The target was a gamma-butyrobetaine hydroxylase-like N-terminal domain-containing protein from Pseudomonadota: MSERWPTEIRLSGDKRILTVAFDGGGRFELPAEYLRVSSPSAEVQGHSPAERKVLGGKRDVAILSVEPIGNYAVKLFFDDMHDTGIYGWDYLFDLGREYRNRWSTYLRELEERGLTRDRVTSAPAKTSHGSGGCGSGGCGCH

The starting design was a 63-residue minibinder: RRLPYADLSLYNFEYMRVPRSPDGKEVELVLFYRPKDPRRRGNLLVRILFDEHGRPRVEIWEQ

Structure prediction before any mutation:
């Protein structure tokens, strides 16, 4: 049984803030980007520290839905199609409590890897294709 | 009114609450949804009640 117990979990209207309030105190407004890059899913965490991924390009991610898993966790469905993260109550509390430290670490890790929070918007492959179709003459493949 | 089923893909999750059980033996989750289409009426309230063995029972209410 989880040590921390939520009283309310609320998704903002723009789907970019998940607010979690806990019994006994603590109310955290957790950005969807932060939850996404901190996903407990093996897709992100791997099976060892060396396998953990640092994900850029998630600035604009939103939470499409929230599904309870038993009475001990929620699964979050993100609009980048990530839906394998199951967030237990203690983990949500830790994410909230440790937000400043975890977020600053994440930003440093992005910088170290030459990544940013922003999605890549230019597509050299489109230019190589001749605006997406150079070899085939004008392919609109996106 | 009570519904036997709802297609949650037509709705946006807004919040979940965990009301306290007076005796502490039962756990209830209350989920609230609004229709994605702003022209539709009828918010959903979904109750998931867990017995002492952790088995869930689901009730769906349209408001």
């Amino acid at each position: 049984m989880s040590e921390r117990w939520p009283t309310e979990i609320r998704l903002s209207g723009d789907k970019r803030i998940l607010t979690v309030a806990f019994d006994g105190g603590g109310r955290f407004e957790l950005p969807a980007e932060y939850l996404r890059v901190s996903s407990p899913s093996a897709e992100v965490q791997g099976h060892s520290p060396a396998e953990r991924k640092v994900l850029g390009g998630k600035r604009d991610v939103a939470i499409l839905s929230v599904e309870p898993i038993g009475n001990y966790a929620v699964k979050l469905f993100f609009d980048d199609m990530h839906d394998t993260g199951i967030y237990g109550w203690d983990y949500l509390f830790d994410l909230g409590r440790e937000y400043r430290n975890r977020w600053s670490t994440y930003l440093r890790e992005l910088e170290e890897r030459g990544l940013t929070r922003d999605r890549v918007t230019s597509a050299p492959a489109k230019t190589s294709h001749g605006s997406g179709g150079c070899g085939s003459g004008g392919c609109g493949c996106h | 009114r009570r519904l036997p089923y709802a297609d949650l893909s037509l709705y946006n999750f807004e919040y979940m609450r965990v009301p306290r059980s007076p005796d502490g033996k039962e756990v209830e989750l209350v989920l609230f949804y609004r229709p994605k289409d702003p022209r539709r009426r009828g918010n959903l309230l979904v109750r998931i009640l867990f017995d002492e063995h952790g088995r869930p029972r689901v009730e769906i209410w349209e408001q």

The site lay along the target strand running from Thr7 to Leu11. The binder's first strand paired with it, through backbone hydrogen bonds from binder Glu14, Met16 and Val18 to target Leu11, Ile9 and Thr7, respectively. Side chains on one face of the binder strand met a hydrophobic surface that included target Trp5, Pro6, Ile9, Leu11, Val66 and Trp89, while those on the other met target Glu8 and Arg10. The binder's second and third strands covered target Pro68, Gly70 and Asn71. Every verdict on binding here was computed from a predicted structure, and nothing was measured.

The first candidate, W61Y, was predicted to leave binding about the same. Position 61 sat on the binder's fourth strand, where neither tryptophan nor the smaller tyrosine kept up any contact with the target. The starting design remained the running best.

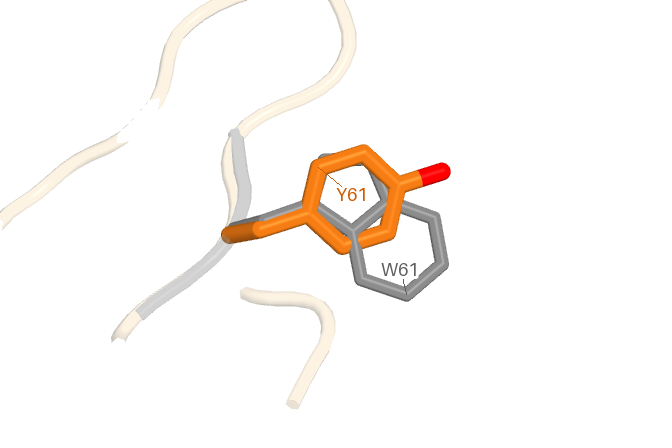
W61Y, with the old side chain in gray and the new in orange; target residues, blue in other close-ups, are too distant to appear. The close-ups each come from a single predicted structure, whose polar contacts are dashed; the text goes by what most predictions agree on, which may be fewer bonds.

F13L, on the first strand, was predicted to impair binding severely and was dropped. Binder Phe13 had rested against both Leu11 and Val66 of the target, whereas leucine reached only Val66. Leucine is still hydrophobic, so the loss probably reflected the missing reach and flat surface of the ring.

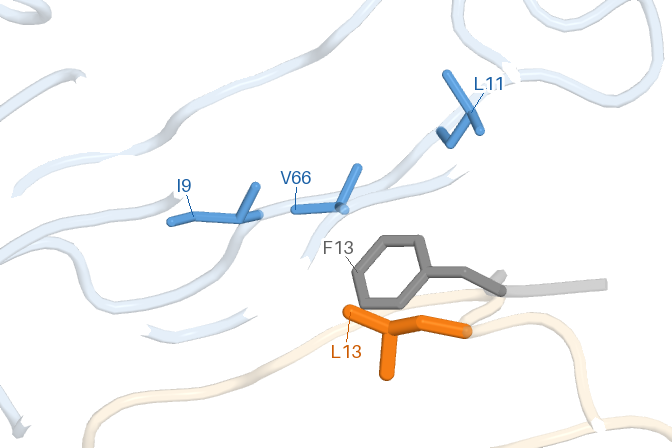
F13L beside target Ile9, Leu11 and Val66.

Reversing the neighbouring charge with E14R made little difference to predicted binding, and the change was not kept. Binder Glu14 had formed a salt bridge with target Arg10, and arginine put a positive charge near it instead. The backbone hydrogen bond to target Leu11 survived, suggesting that the main chain mattered more here than the ion pair.

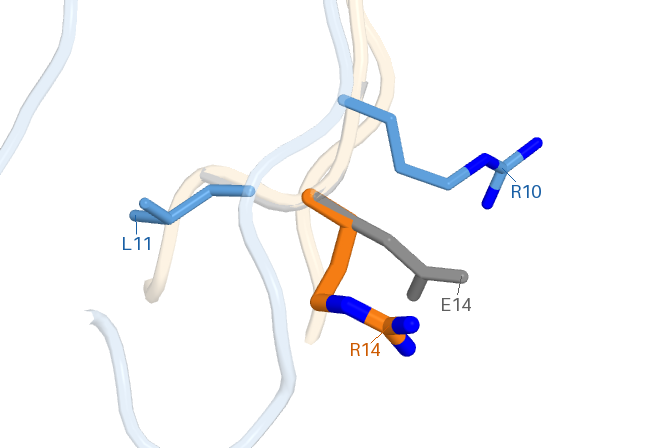
E14R with target Arg10 and Leu11.

With R17K, predicted binding again held level and the running best stood. On the first strand, binder Arg17 had lain against target Glu8 and formed a salt bridge with it, while also sitting near the positive target Arg10. Lysine kept only the packing against Glu8, so losing an attraction may have been offset by losing a repulsion.

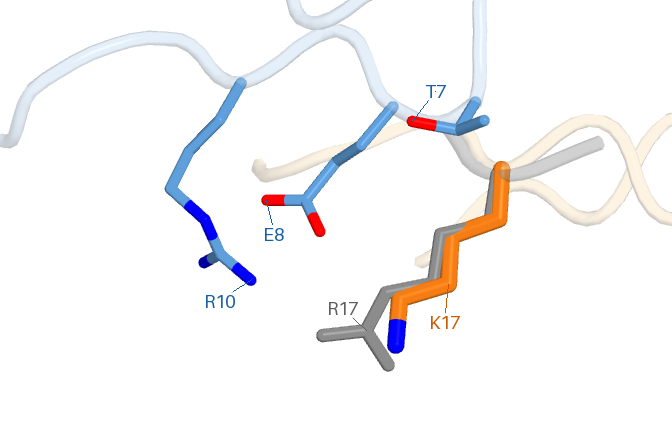
R17K near target Thr7, Glu8 and Arg10.

The next candidate, M16Y, was predicted to impair binding greatly and was discarded. In the middle of the paired strand, binder Met16 had made a backbone hydrogen bond to target Ile9 and nestled against Ile9 and Trp89. With tyrosine, the model gave no reliable placement, so there were no new contacts to interpret. A rigid ring with a polar tip may simply not have fitted where flexible methionine did.

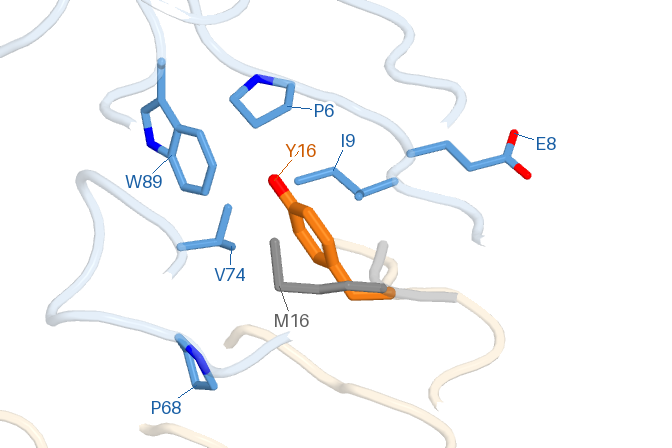
M16Y among target Pro6, Ile9, Pro68, Val74 and Trp89.

F13Y left predicted binding essentially unchanged and was not adopted. Like phenylalanine, binder Tyr13 touched both Leu11 and Val66 of the target, and it added a hydrogen bond to the backbone of target Ile9. Set beside the leucine result, this suggested that the ring was the useful feature, with the hydroxyl bringing no net gain.

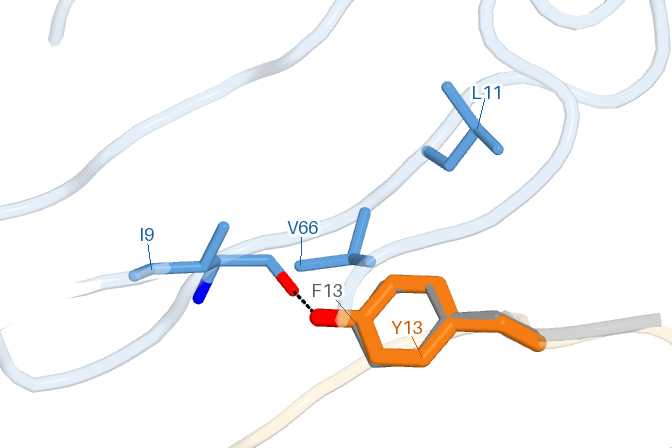
F13Y against target Ile9, Leu11 and Val66.

On the second strand, L31I was predicted to improve binding and became the running best. Both side chains leaned on target Pro68, and elsewhere binder Met16 lost its packing against target Ile9, so the contacts did not explain the gain. Isoleucine branches at the beta carbon and generally favors strands, which might have steadied the binder's sheet.

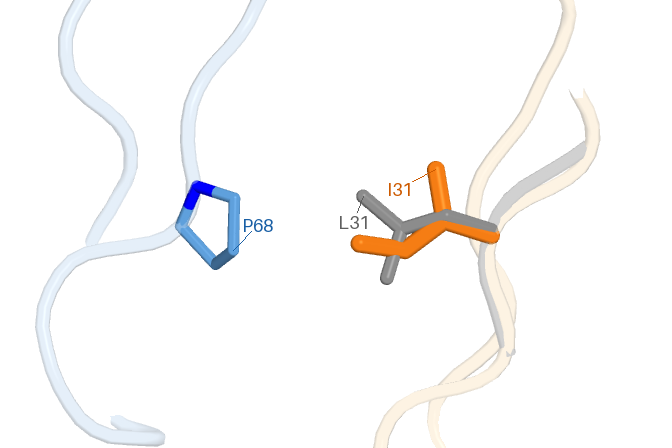
L31I next to target Pro68.

Made with Ile31 now in place, E14Q had no appreciable effect on predicted binding and was left behind. Glutamine gave up the salt bridge to target Arg10 but preserved the backbone bond to target Leu11, again implying that the charge was dispensable. Binder Met16 also came away from target Trp89, without an evident penalty.

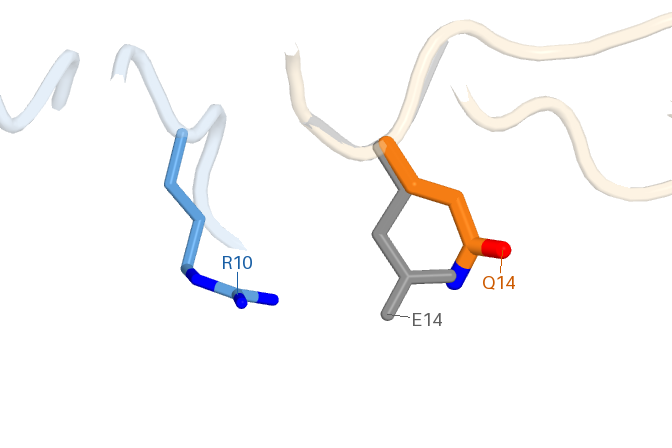
E14Q alongside target Arg10.

W61Y came up again on the new running best, and the prediction was once more neutral. Neither aromatic residue engaged the target in any lasting way from the fourth strand, and the binder kept Trp61.

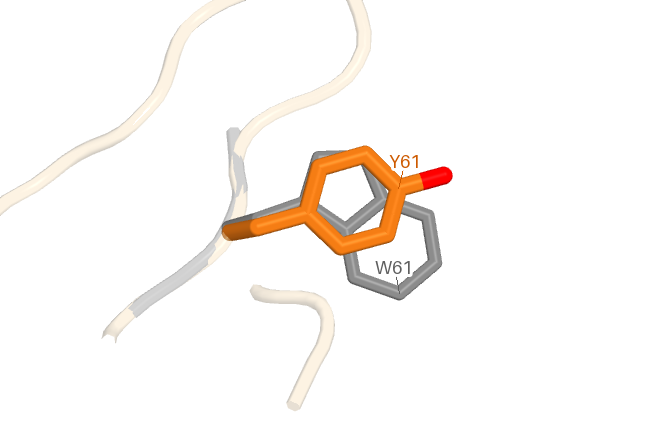
W61Y, with no target residue near enough to be shown.

F13M brought a large predicted impairment of binding and was rejected. Like leucine, methionine held on to target Val66 but missed Leu11. Further along the strand, binder Met16 left target Trp89, binder Val18 lost its backbone bond to target Thr7, and binder Arg20 lost its salt bridge to target Asp23. The ring at position 13 may therefore have helped to seat the whole strand.

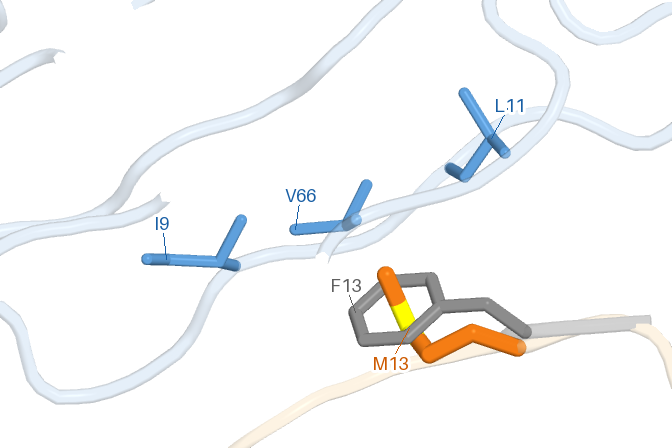
F13M with target Ile9, Leu11 and Val66.

The candidate carrying N12D was predicted to bind about as well as the running best, which it did not replace. At the start of the first strand, the hydrogen bond from binder Asn12 to target Lys15 became a salt bridge, while binder Met16 lost touch with target Trp89. Charged groups give up favorable contact with water when they pair, which could be why the bridge earned nothing.

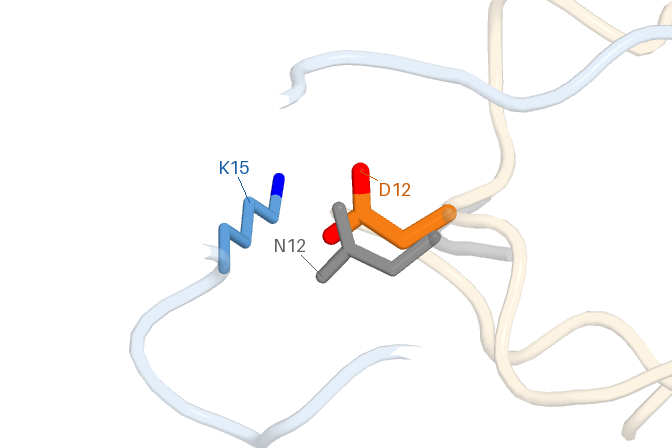
N12D facing target Lys15.

At the other end of that strand, R20V was predicted to impair binding, so arginine stayed. In the running best, binder Arg20 lay against target Trp5 and paired with target Asp23. Valine merely touched Asp23, although binder Met16 regained its packing on target Ile9. A short, neutral side chain presumably could not substitute for arginine's reach or charge, and this change did not separate the two.

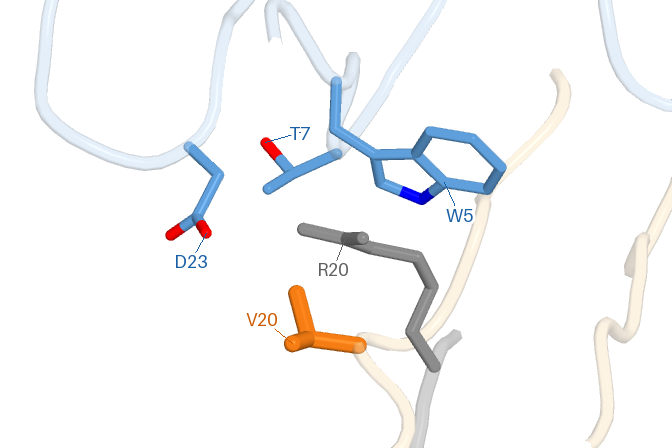
R20V near target Trp5, Thr7 and Asp23.

One position earlier, P19N was predicted to improve binding, and it joined L31I in the running best. Neither residue made a persistent contact with the target, so any explanation had to be indirect. Proline lacks an amide hydrogen and restricts the backbone, and replacing it may have let the strand settle more comfortably between binder Val18 and Arg20.

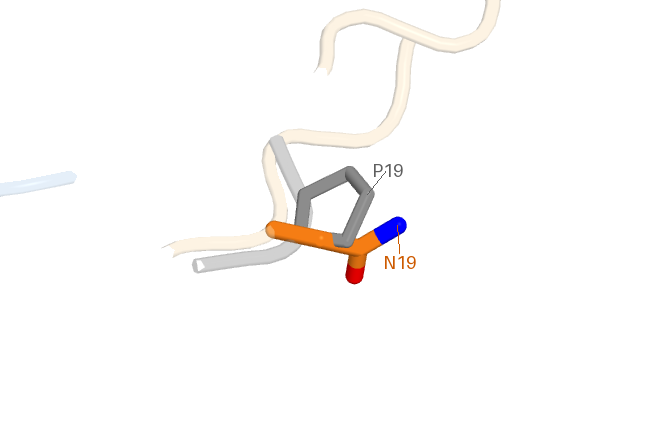
P19N, with no target residue close enough to be drawn.

F13T was predicted to impair binding and was not carried forward. Threonine kept touching target Val66 and made backbone hydrogen bonds with target Ser65 and Val66, but it lost target Leu11. Nearby, binder Asn12 moved from target Lys15 to Ser65, binder Glu14 picked up packing on target Leu11 and a salt bridge to Lys15, and binder Arg17 let go of target Glu8. The new contacts may have made the penalty milder than with leucine or methionine, but they apparently could not replace the ring.

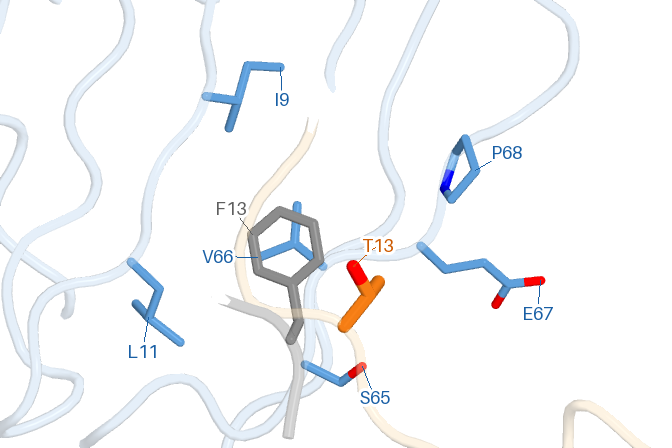
F13T amid target Ile9, Leu11, Ser65 and Val66.

Predicted binding was indifferent to E14I, and the running best kept its glutamate. Isoleucine could not form the salt bridge with target Arg10, yet the backbone bond to target Leu11 persisted. Positive, neutral polar and hydrophobic replacements had now all been tolerated, as expected of a position working mainly through its backbone.

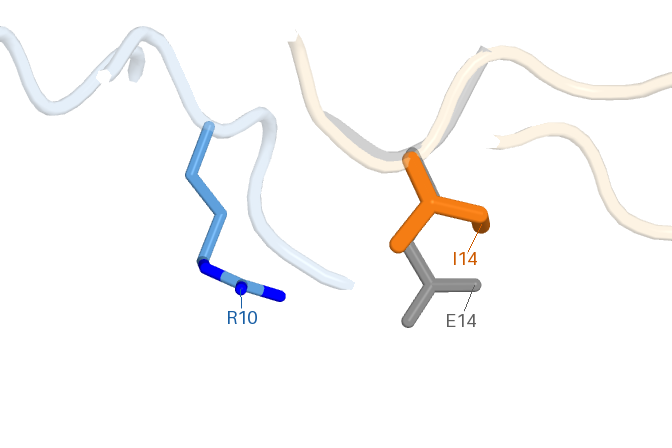
E14I beside target Arg10.

V27T, on the second strand, was predicted neither to improve nor to impair binding and was set aside. Binder Val27 had touched target Trp5 and Asn71. Threonine, similar in shape but bearing a hydroxyl, stayed against Asn71 and hydrogen-bonded to it while losing Trp5. The polar gain and the hydrophobic loss may have roughly cancelled.

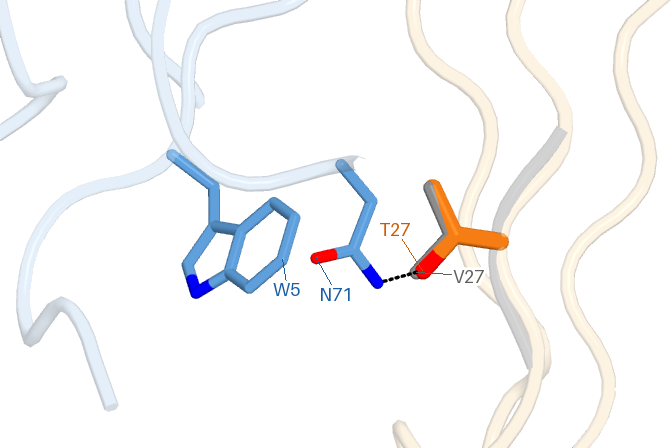
V27T with target Trp5 and Asn71.

Back on the first strand, V18K was predicted to impair binding sharply, and valine was retained. Binder Val18 had sat against target Trp5 and Pro6, with its backbone bonded to target Thr7. Lysine kept all of this, extended to target Asn71 and Trp89, and hydrogen-bonded to the Asn71 backbone, while binder Met16 recovered its packing on target Ile9. The added contacts alone would have suggested a gain. The likely cost was placing a charge in largely hydrophobic surroundings without an acidic partner.

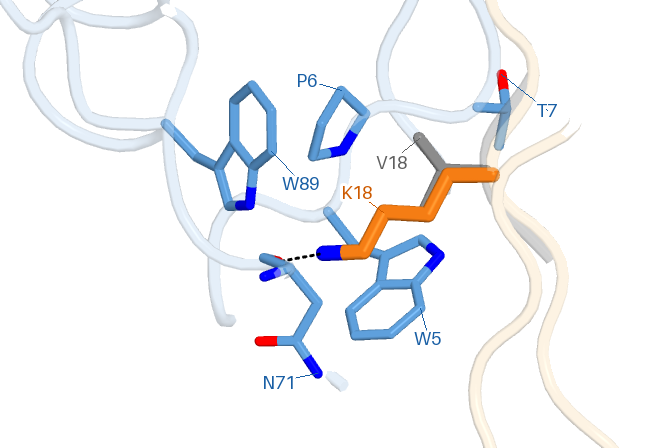
V18K among target Trp5, Pro6, Thr7, Asn71 and Trp89.

Y15L produced no real shift in predicted binding, leaving the running best as it was. Leucine lay against target Arg10 just as binder Tyr15 had, although binder Arg17 stopped packing against target Glu8. An aliphatic side chain seemed to serve as well as a ring at this spot on the first strand.

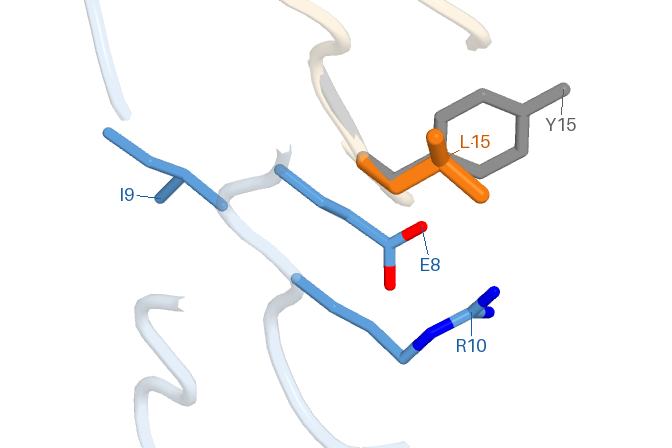
Y15L near target Glu8, Ile9 and Arg10.

The best design overall carried L31I and P19N, had a confidently modelled interface, and was predicted to bind far better than the start: RRLPYADLSLYNFEYMRVNRSPDGKEVELVIFYRPKDPRRRGNLLVRILFDEHGRPRVEIWEQ

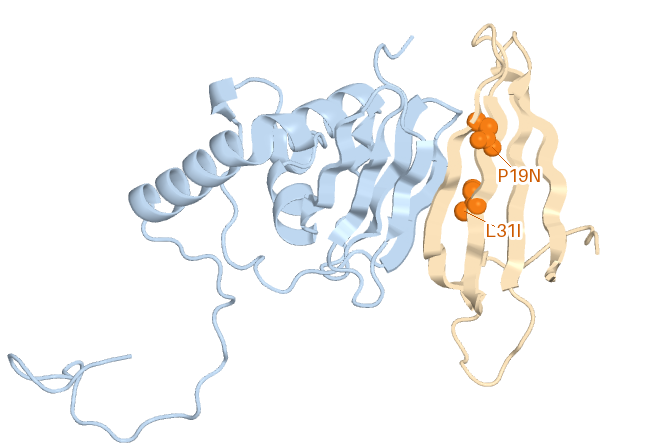
The final complex, with the target in pale blue, the binder in pale orange and the side chains changed by L31I and P19N as orange spheres.

Taken together, the predictions favored a binder that paired its backbone with target Thr7, Ile9 and Leu11 and laid well-fitting hydrophobic side chains alongside. Binder position 13 called for an aromatic ring, phenylalanine or tyrosine, spanning target Leu11 and Val66. Methionine suited position 16 near target Trp89, valine suited position 18 against target Trp5 and Pro6, and isoleucine was preferred to leucine at position 31 over target Pro68. Arginine was favored over valine at position 20, where the final model retained its contact with target Trp5 but not the salt bridge to Asp23. At position 19, asparagine did better than proline despite having no stable partner on the target.

The predictions argued against leucine, methionine or threonine at binder position 13, tyrosine at 16 and lysine at 18. Positions 12, 14, 15, 17 and 27 tolerated the replacements tried, and adding a hydrogen bond or salt bridge never improved predicted binding. What the models seemed to reward was close hydrophobic fit, supported by residues comfortable in a strand.